The target is an aldo/keto reductase from Parablautia intestinalis.

Target sequence: METSLERLGLDYIDLMILHHSAPGSDVSAYQAMEQALTEGKLRSIGLSNYYTPDDFDRLVGETTITPALLQNETHPYHQSTEMKEHLRQYGTVLES

Starting minibinder: SGYSVEEIKEMLEEIMKEIKEAPPSERPKLINEFLTLLGKLPKEEAIELFGKFIDIIYALMNQ

Predicted structure:
Amino acid sequence: METSLERLGLDYIDLMILHHSAPGSDVSAYQAMEQALTEGKLRSIGLSNYYTPDDFDRLVGETTITPALLQNETHPYHQSTEMKEHLRQYGTVLES
Amino acid sequence: SGYSVEEIKEMLEEIMKEIKEAPPSERPKLINEFLTLLGKLPKEEAIELFGKFIDIIYALMNQ
């Protein structure tokens, strides 16, 4: 599982992904990642396994930096289509 | 179910040690466990521990 850590061949972490929606605890973890991003220690941050627009909006409504990527497992059929349309407003890329 | 802030910090320090010692195939699971538990800390403590974690990740990338 390389989804939590990604790099482009330079000596930097290009993408760090916070895995799984966790109301009550995911915001603090994301805020720590935001701080590292502003300090130049990460190039980008993303999320994985946020399956509903409401879950995604909850997190981004409590944080500052919009995730560059949302990585969800392929299928369920309905969640992917709805989420892709929802993410257009943020510019977040949906990846399966 | 209710661990203190200090207990959570000790658990995170232990996970960081495990990440350093684990084979590459086991690291993603440990990293996810770290991030999940990190979120249970208040913001300032989470930032502190994440900084240490990031230093470890960079050290591993340069091996």

All structures here are computed, and every verdict on binding is a prediction rather than a measurement.

We begin with Leu35Ala, in the binder's second helix, where the leucine only grazes the target's Ile17, Leu18 and Ala29. This mutant is predicted to fall far short of the parent, our term for the best design so far. It has no reliable docked position, so its contacts cannot be read. Perhaps the leucine fills space at the interface or braces the binder's fold in a way a methyl group cannot. An edit is kept only if it improves on the parent, so we stay with the starting design.

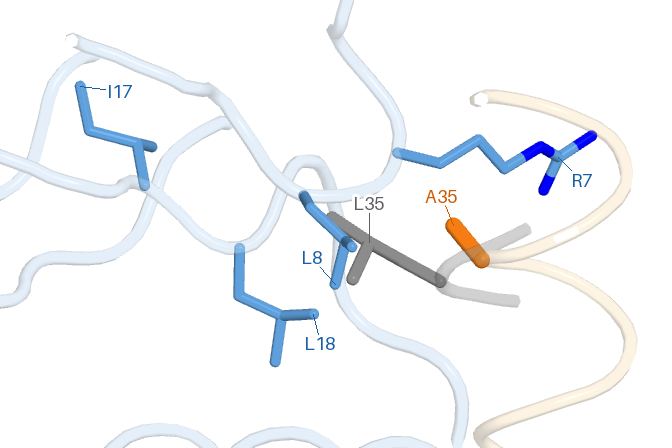
Leu35Ala near target Arg7, Leu8, Ile17 and Leu18, with the old side chain gray, the new one orange and the target's residues blue. Here and below, any dashes link polar atoms that lie close in one sampled model; some don't hold up in repeat predictions, and the text doesn't count them.

Next is Lys29Arg + Met61Ala. Lys29, in the second helix, has no lasting contact with the target. Met61, near the end of the third, lies against target Arg7 and Ile13 and makes a backbone hydrogen bond with Arg7. With these edits, the binder is expected to hold the target less firmly. Its placement becomes uncertain. Losing the methionine's reach is a plausible cause, though the arginine could contribute.

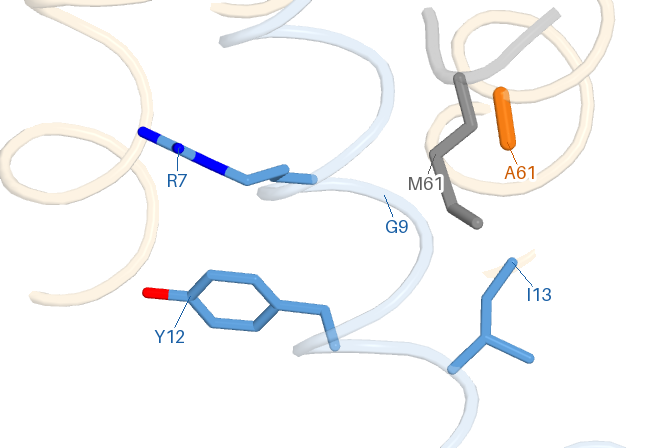
Met61Ala beside target Arg7, Gly9, Tyr12 and Ile13.

Met61Glu changes only that methionine, the partner of target Arg7 and Ile13. The computed call is much worse. No convincing complex forms, despite the prospect of pairing with the arginine. A carboxylate may sit badly against Ile13, or be repelled by the target's nearby Asp11.

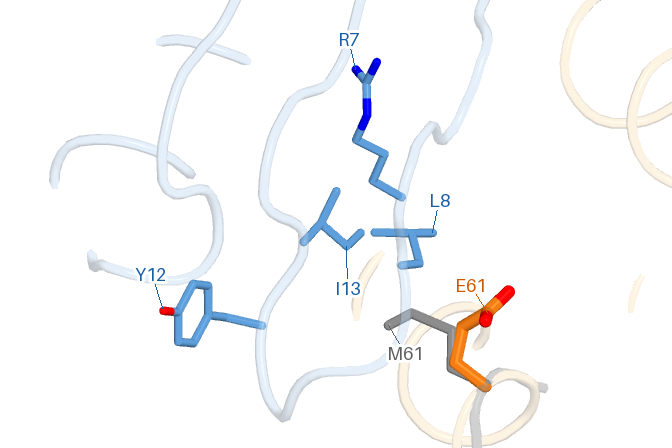
Met61Glu beside target Arg7, Leu8, Tyr12 and Ile13.

Ile47Thr + Tyr58Met alters both ends of the third helix. Ile47 rests on Ala32 and Gln35 of a target helix, while Tyr58 leans on target Tyr12 and Ile13 and hydrogen-bonds to the backbone of Ile13 and Lys41. By the model's reckoning, this is a far weaker binder than the parent. It finds no dependable pose. Threonine gives up nonpolar surface and methionine lacks the ring and hydroxyl, but this mutant cannot apportion the loss.

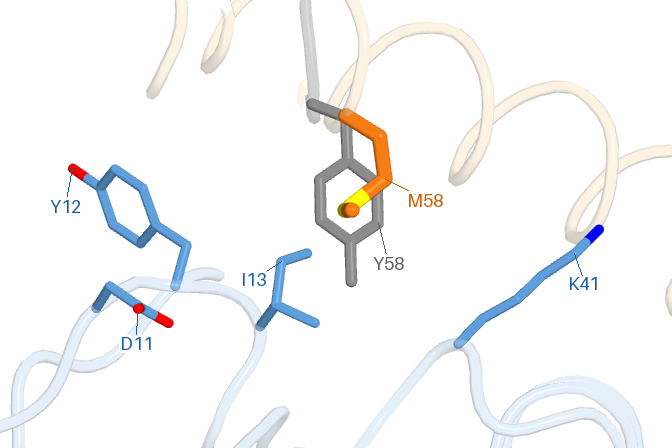
Tyr58Met among target Asp11, Tyr12, Ile13 and Lys41.

In Lys40Arg + Met61Phe, the lysine being replaced just brushes target Ser25 from the second helix, and the methionine again starts on Arg7 and Ile13. The mutant is predicted to underperform the parent badly. The docking is unresolved. Since the arginine preserves the charge, I suspect the rigid ring fits poorly where a flexible chain lay, but neither edit is isolated.

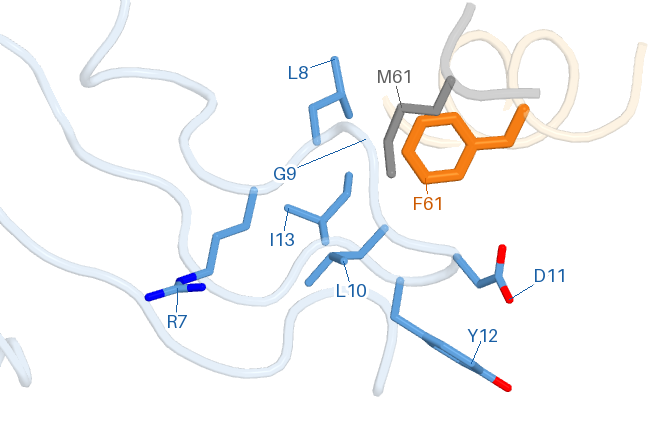
Met61Phe alongside the target stretch from Arg7 to Ile13.

Tyr58Val + Met61Tyr replaces neighbors a helical turn apart, which share target Ile13 and also reach Arg7, Tyr12 and Lys41. The modelled hold on the target is looser than the parent's. There is no trustworthy pose to inspect. Valine is short and has no hydrogen-bonding group, and a tyrosine one turn along apparently does not make up for it.

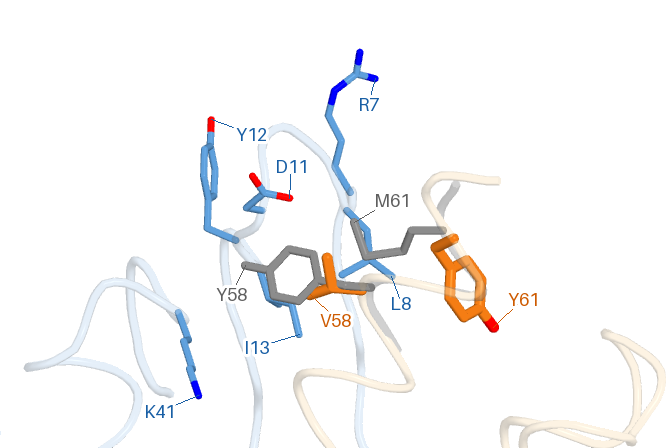
Tyr58Val + Met61Tyr with target Arg7, Leu8, Asp11, Tyr12, Ile13 and Lys41.

Now take Gly39Ser + Phe50Trp. Gly39, in the second helix, skims target Gly24, Ser25, Ser28 and Ala29. Phe50, midway along the third, sits in a nonpolar pocket formed by target Met16, Ala32, Met33, Ala36 and Leu42. The prediction comes back far worse. The binder no longer settles in a definite position. Both edits add bulk, so either could prop the surfaces apart.

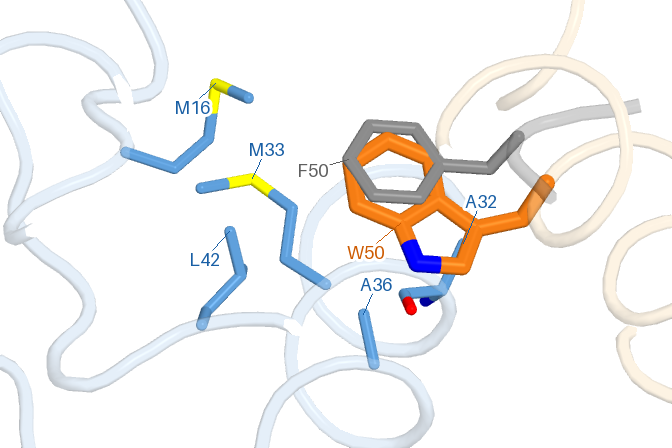
Phe50Trp with target Met16, Ala32, Met33, Ala36 and Leu42.

Asn32Gln + Tyr58Phe is chemically conservative. Asn32, in the second helix, hydrogen-bonds to target Ser4 and touches His19, and Tyr58 bridges the target loops bearing Ile13 and Lys41. The model rates this mutant a weaker binder than the parent. It cannot be placed with confidence. The longer amide may overshoot its partner, or the missing hydroxyl may cost the hydrogen bonds to the target backbone.

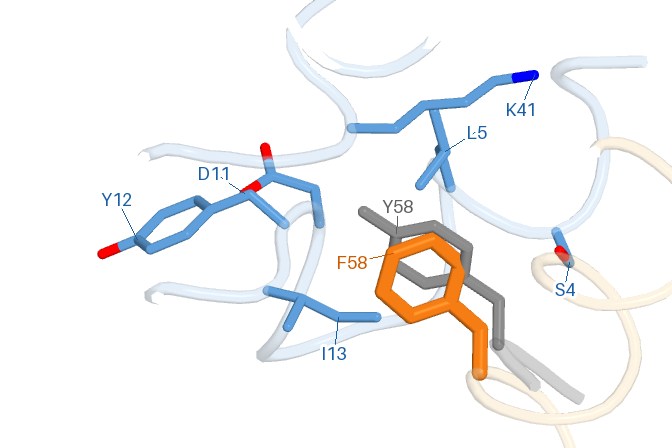
Tyr58Phe with target Ser4, Leu5, Asp11, Tyr12, Ile13 and Lys41.

Tyr58Met on its own removes the ring from target Tyr12 and Ile13, along with the group best suited to bonding the Ile13 and Lys41 backbone. Its predicted binding trails the parent's by a wide margin. No clear binding mode survives. This edit alone is therefore enough to do the damage, probably because a flexible, nonpolar chain cannot combine flat packing with a well-aimed hydrogen bond.

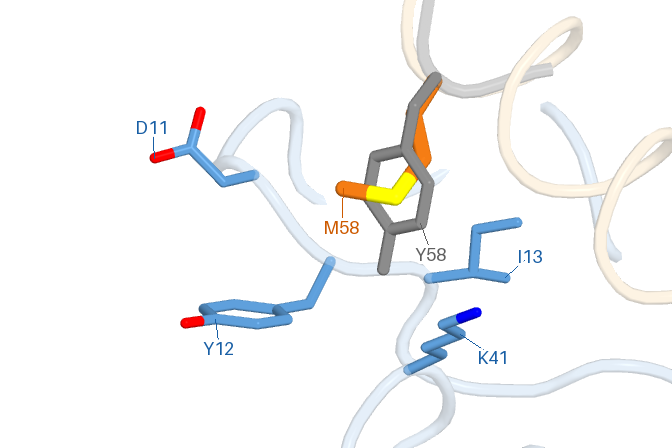
Tyr58Met near target Asp11, Tyr12, Ile13 and Lys41.

Gly39Ala adds a single methyl where the binder passes target Gly24, Ser25, Ser28 and Ala29. With it, the binder is expected to grip much less firmly. Its position on the target is lost. Alanine normally favors a helix more than glycine does, so crowding is the likelier explanation: the glycine's light contacts may reflect an approach too close for a side chain.

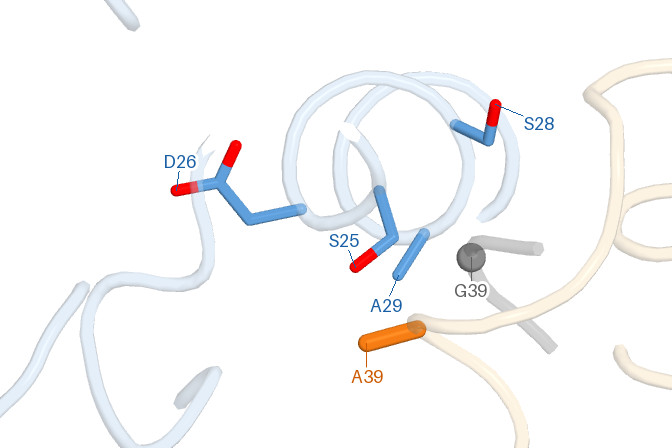
Gly39Ala facing target Ser25, Asp26, Ser28 and Ala29.

Leu35Phe + Phe50Tyr enlarges both the leucine beside target Ile17, Leu18 and Ala29 and the ring in the pocket between Met16 and the target helix. The computed verdict is much worse. No credible pose emerges. Burying a hydroxyl among nonpolar groups is usually costly, and the new phenylalanine may be too large, though the two effects cannot be separated.

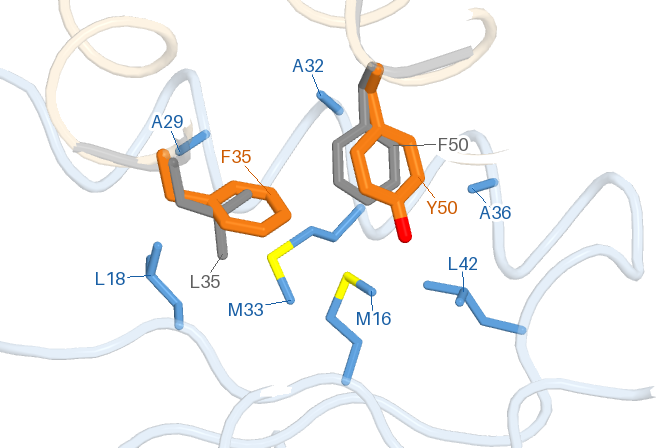
Leu35Phe + Phe50Tyr laid onto the parent's pose, with target Met16, Leu18, Ala29, Ala32, Met33, Ala36 and Leu42.

Lys43Tyr falls at the start of the third helix, where the lysine lies along target Gln31. The model judges it a far weaker binder than the parent. The complex is poorly defined, and one modest contact hardly explains so large a drop. The lysine's flexibility or its charge may matter.

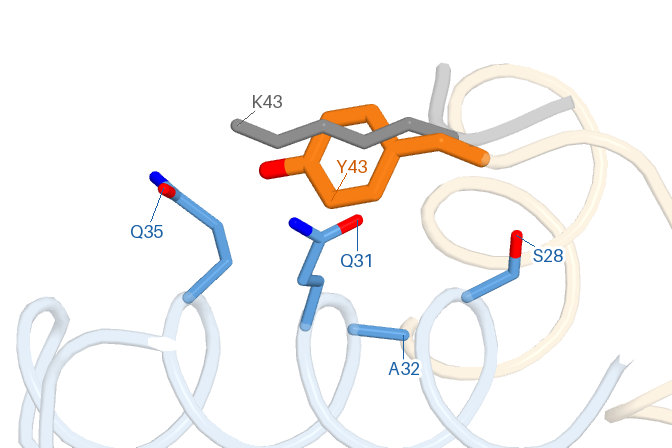
Lys43Tyr by target Ser28, Gln31, Ala32 and Gln35.

Phe53Leu + Tyr58Glu removes two aromatics from the third helix, one resting on Met16 in the target's strand, the other engaging Tyr12, Ile13 and Lys41. The mutant is predicted to underperform the parent. Leu53 makes no consistent contact, and Glu58 keeps only packing against Ile13, without the hydrogen bonds. Binder Ile57 picks up target Tyr12, but that seems too little to repay the loss of both rings.

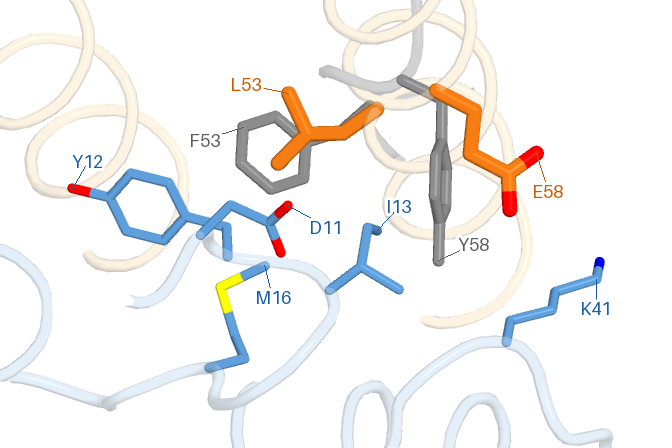
Phe53Leu + Tyr58Glu with target Asp11, Tyr12, Ile13, Met16 and Lys41.

Ile47Thr alone changes the side chain lying on target Ala32 and Gln35. In the calculation, the binder holds on far less firmly. It has no assured docking site. Threonine keeps the branching but is smaller and polar, which suggests this patch of helix needs a nonpolar cover. Each half of Ile47Thr + Tyr58Met is thus harmful by itself.

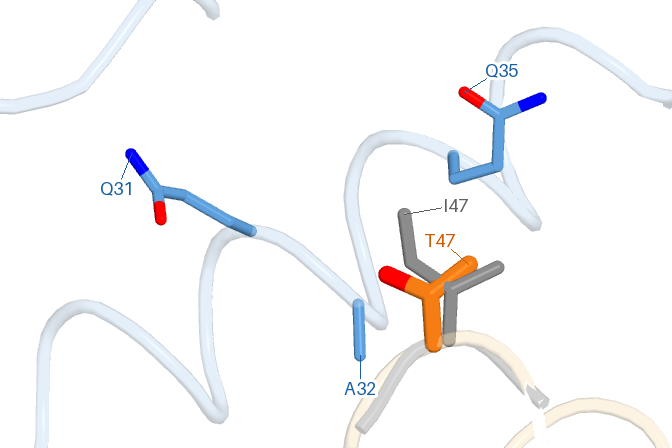
Ile47Thr against target Gln31, Ala32 and Gln35.

Lys43Gly strips away the side chain that meets target Gln31. The predicted result is far worse. Again the placement is unreliable. Glycine offers no packing and may loosen the start of the helix. With tyrosine also failing, a long, flexible, charged residue seems to suit this position.

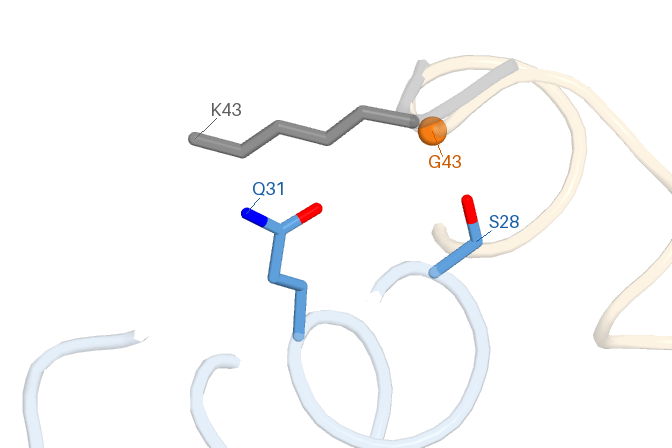
Lys43Gly near target Ser28 and Gln31.

Gly39Gln puts a long polar side chain in place of the glycine next to target Gly24, Ser25, Ser28 and Ala29. By the model's estimate, it binds much more weakly than the parent. No well-defined complex results. Alanine, glutamine and the serine-containing pair all fare badly, which points to lack of room whatever the polarity.

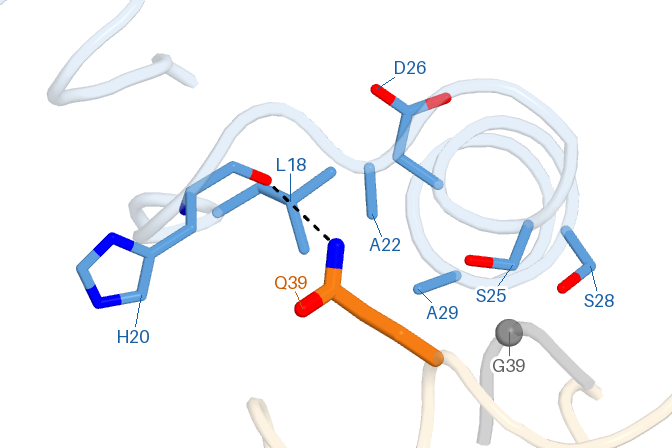
Gly39Gln among target Leu18, His20, Ala22, Ser25, Asp26, Ser28 and Ala29.

Phe50Ile exchanges the ring enclosed by target Met16, Ala32, Met33, Ala36 and Leu42 for a branched aliphatic group. Predicted binding falls well below the parent's. The binder has no secure pose. Hydrophobicity alone is evidently insufficient, and the pocket probably needs the reach and flat shape of phenylalanine.

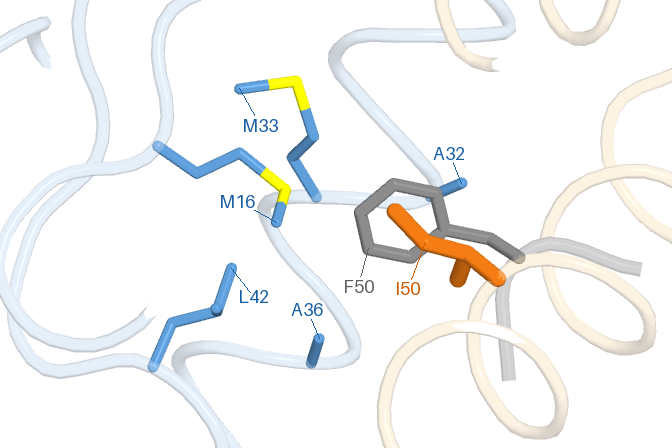
Phe50Ile with target Met16, Ala32, Met33, Ala36 and Leu42.

Thr36Asp changes a second-helix residue that has no regular contact with the target. With this edit, the binder is expected to hold the target far more firmly. Asp36 hydrogen-bonds to His20, in the loop following the target's strand, while binder Met61 loses its packing on Ile13. A carboxylate is a good partner for a histidine NH, and this added anchor probably accounts for the gain. The mutant becomes the parent.

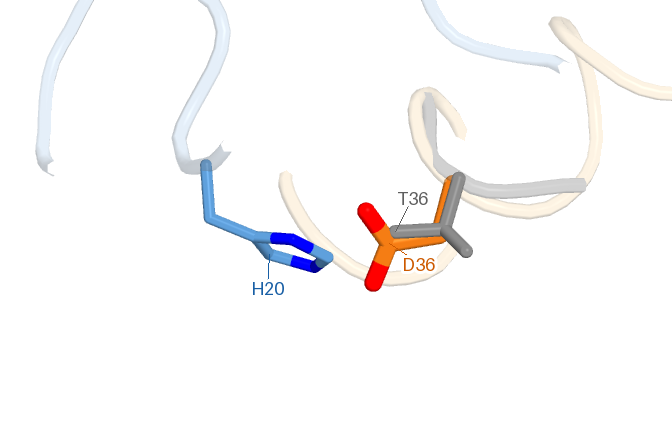
Thr36Asp and target His20.

On that background comes Ile57Met + Met61Lys. In this parent, Ile57 touches target Ile13, and Met61 now lies against Asp11 and Tyr12. The computed call is better. Met57 packs against Tyr12, and Lys61 forms a salt bridge with Asp11. Elsewhere, binder Pro28, Ile31 and Ile54 gain contacts with target Thr3, Tyr12 and Leu42 respectively, while Tyr58 gives up its hydrogen bond to Ile13. The charge pairing is an attractive explanation, consistent with glutamate's poor showing at 61, but neither edit is tested alone. Both are kept.

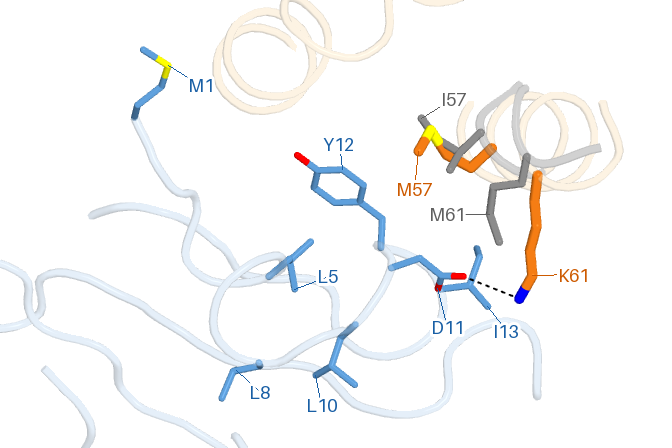
Ile57Met + Met61Lys with target Met1, Leu5, Leu8, Leu10, Asp11, Tyr12 and Ile13.

The best design overall carries Thr36Asp + Ile57Met + Met61Lys. It is predicted to bind far better than the starting design, through a confidently modelled interface.

Final sequence: SGYSVEEIKEMLEEIMKEIKEAPPSERPKLINEFLDLLGKLPKEEAIELFGKFIDIMYALKNQ

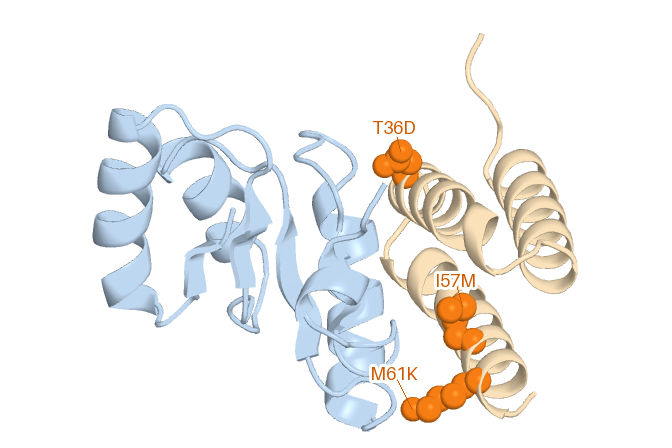
The whole final complex, with the target pale blue, the binder pale orange and the side chains that differ from the start as orange spheres.

For this target, the predictions favor a nonpolar core centered on binder Phe50, in the pocket of target Met16, Ala32, Met33, Ala36 and Leu42. Around it, binder Ile47 covers Ala32 and Gln35, Phe53 meets Met16, Leu35 meets Leu18, and Ile54 reaches Lys41 and Leu42. They also favor tyrosine at 58, packing on target Ile13 and bonding to the Lys41 backbone, along with lysine at 43 and glycine at 39. The gains come at the margins, from an aspartate at 36 for target His20 and, taken together, a methionine at 57 for Tyr12 and a lysine at 61 for Asp11.

They argue against any side chain at 39, shrinking Leu35, making Ile47 polar, replacing Phe50, Tyr58 or Lys43, and putting an acid at 61. Larger rings at 50 and aromatics at 35 or 61 also look unpromising, though that evidence comes only from paired edits.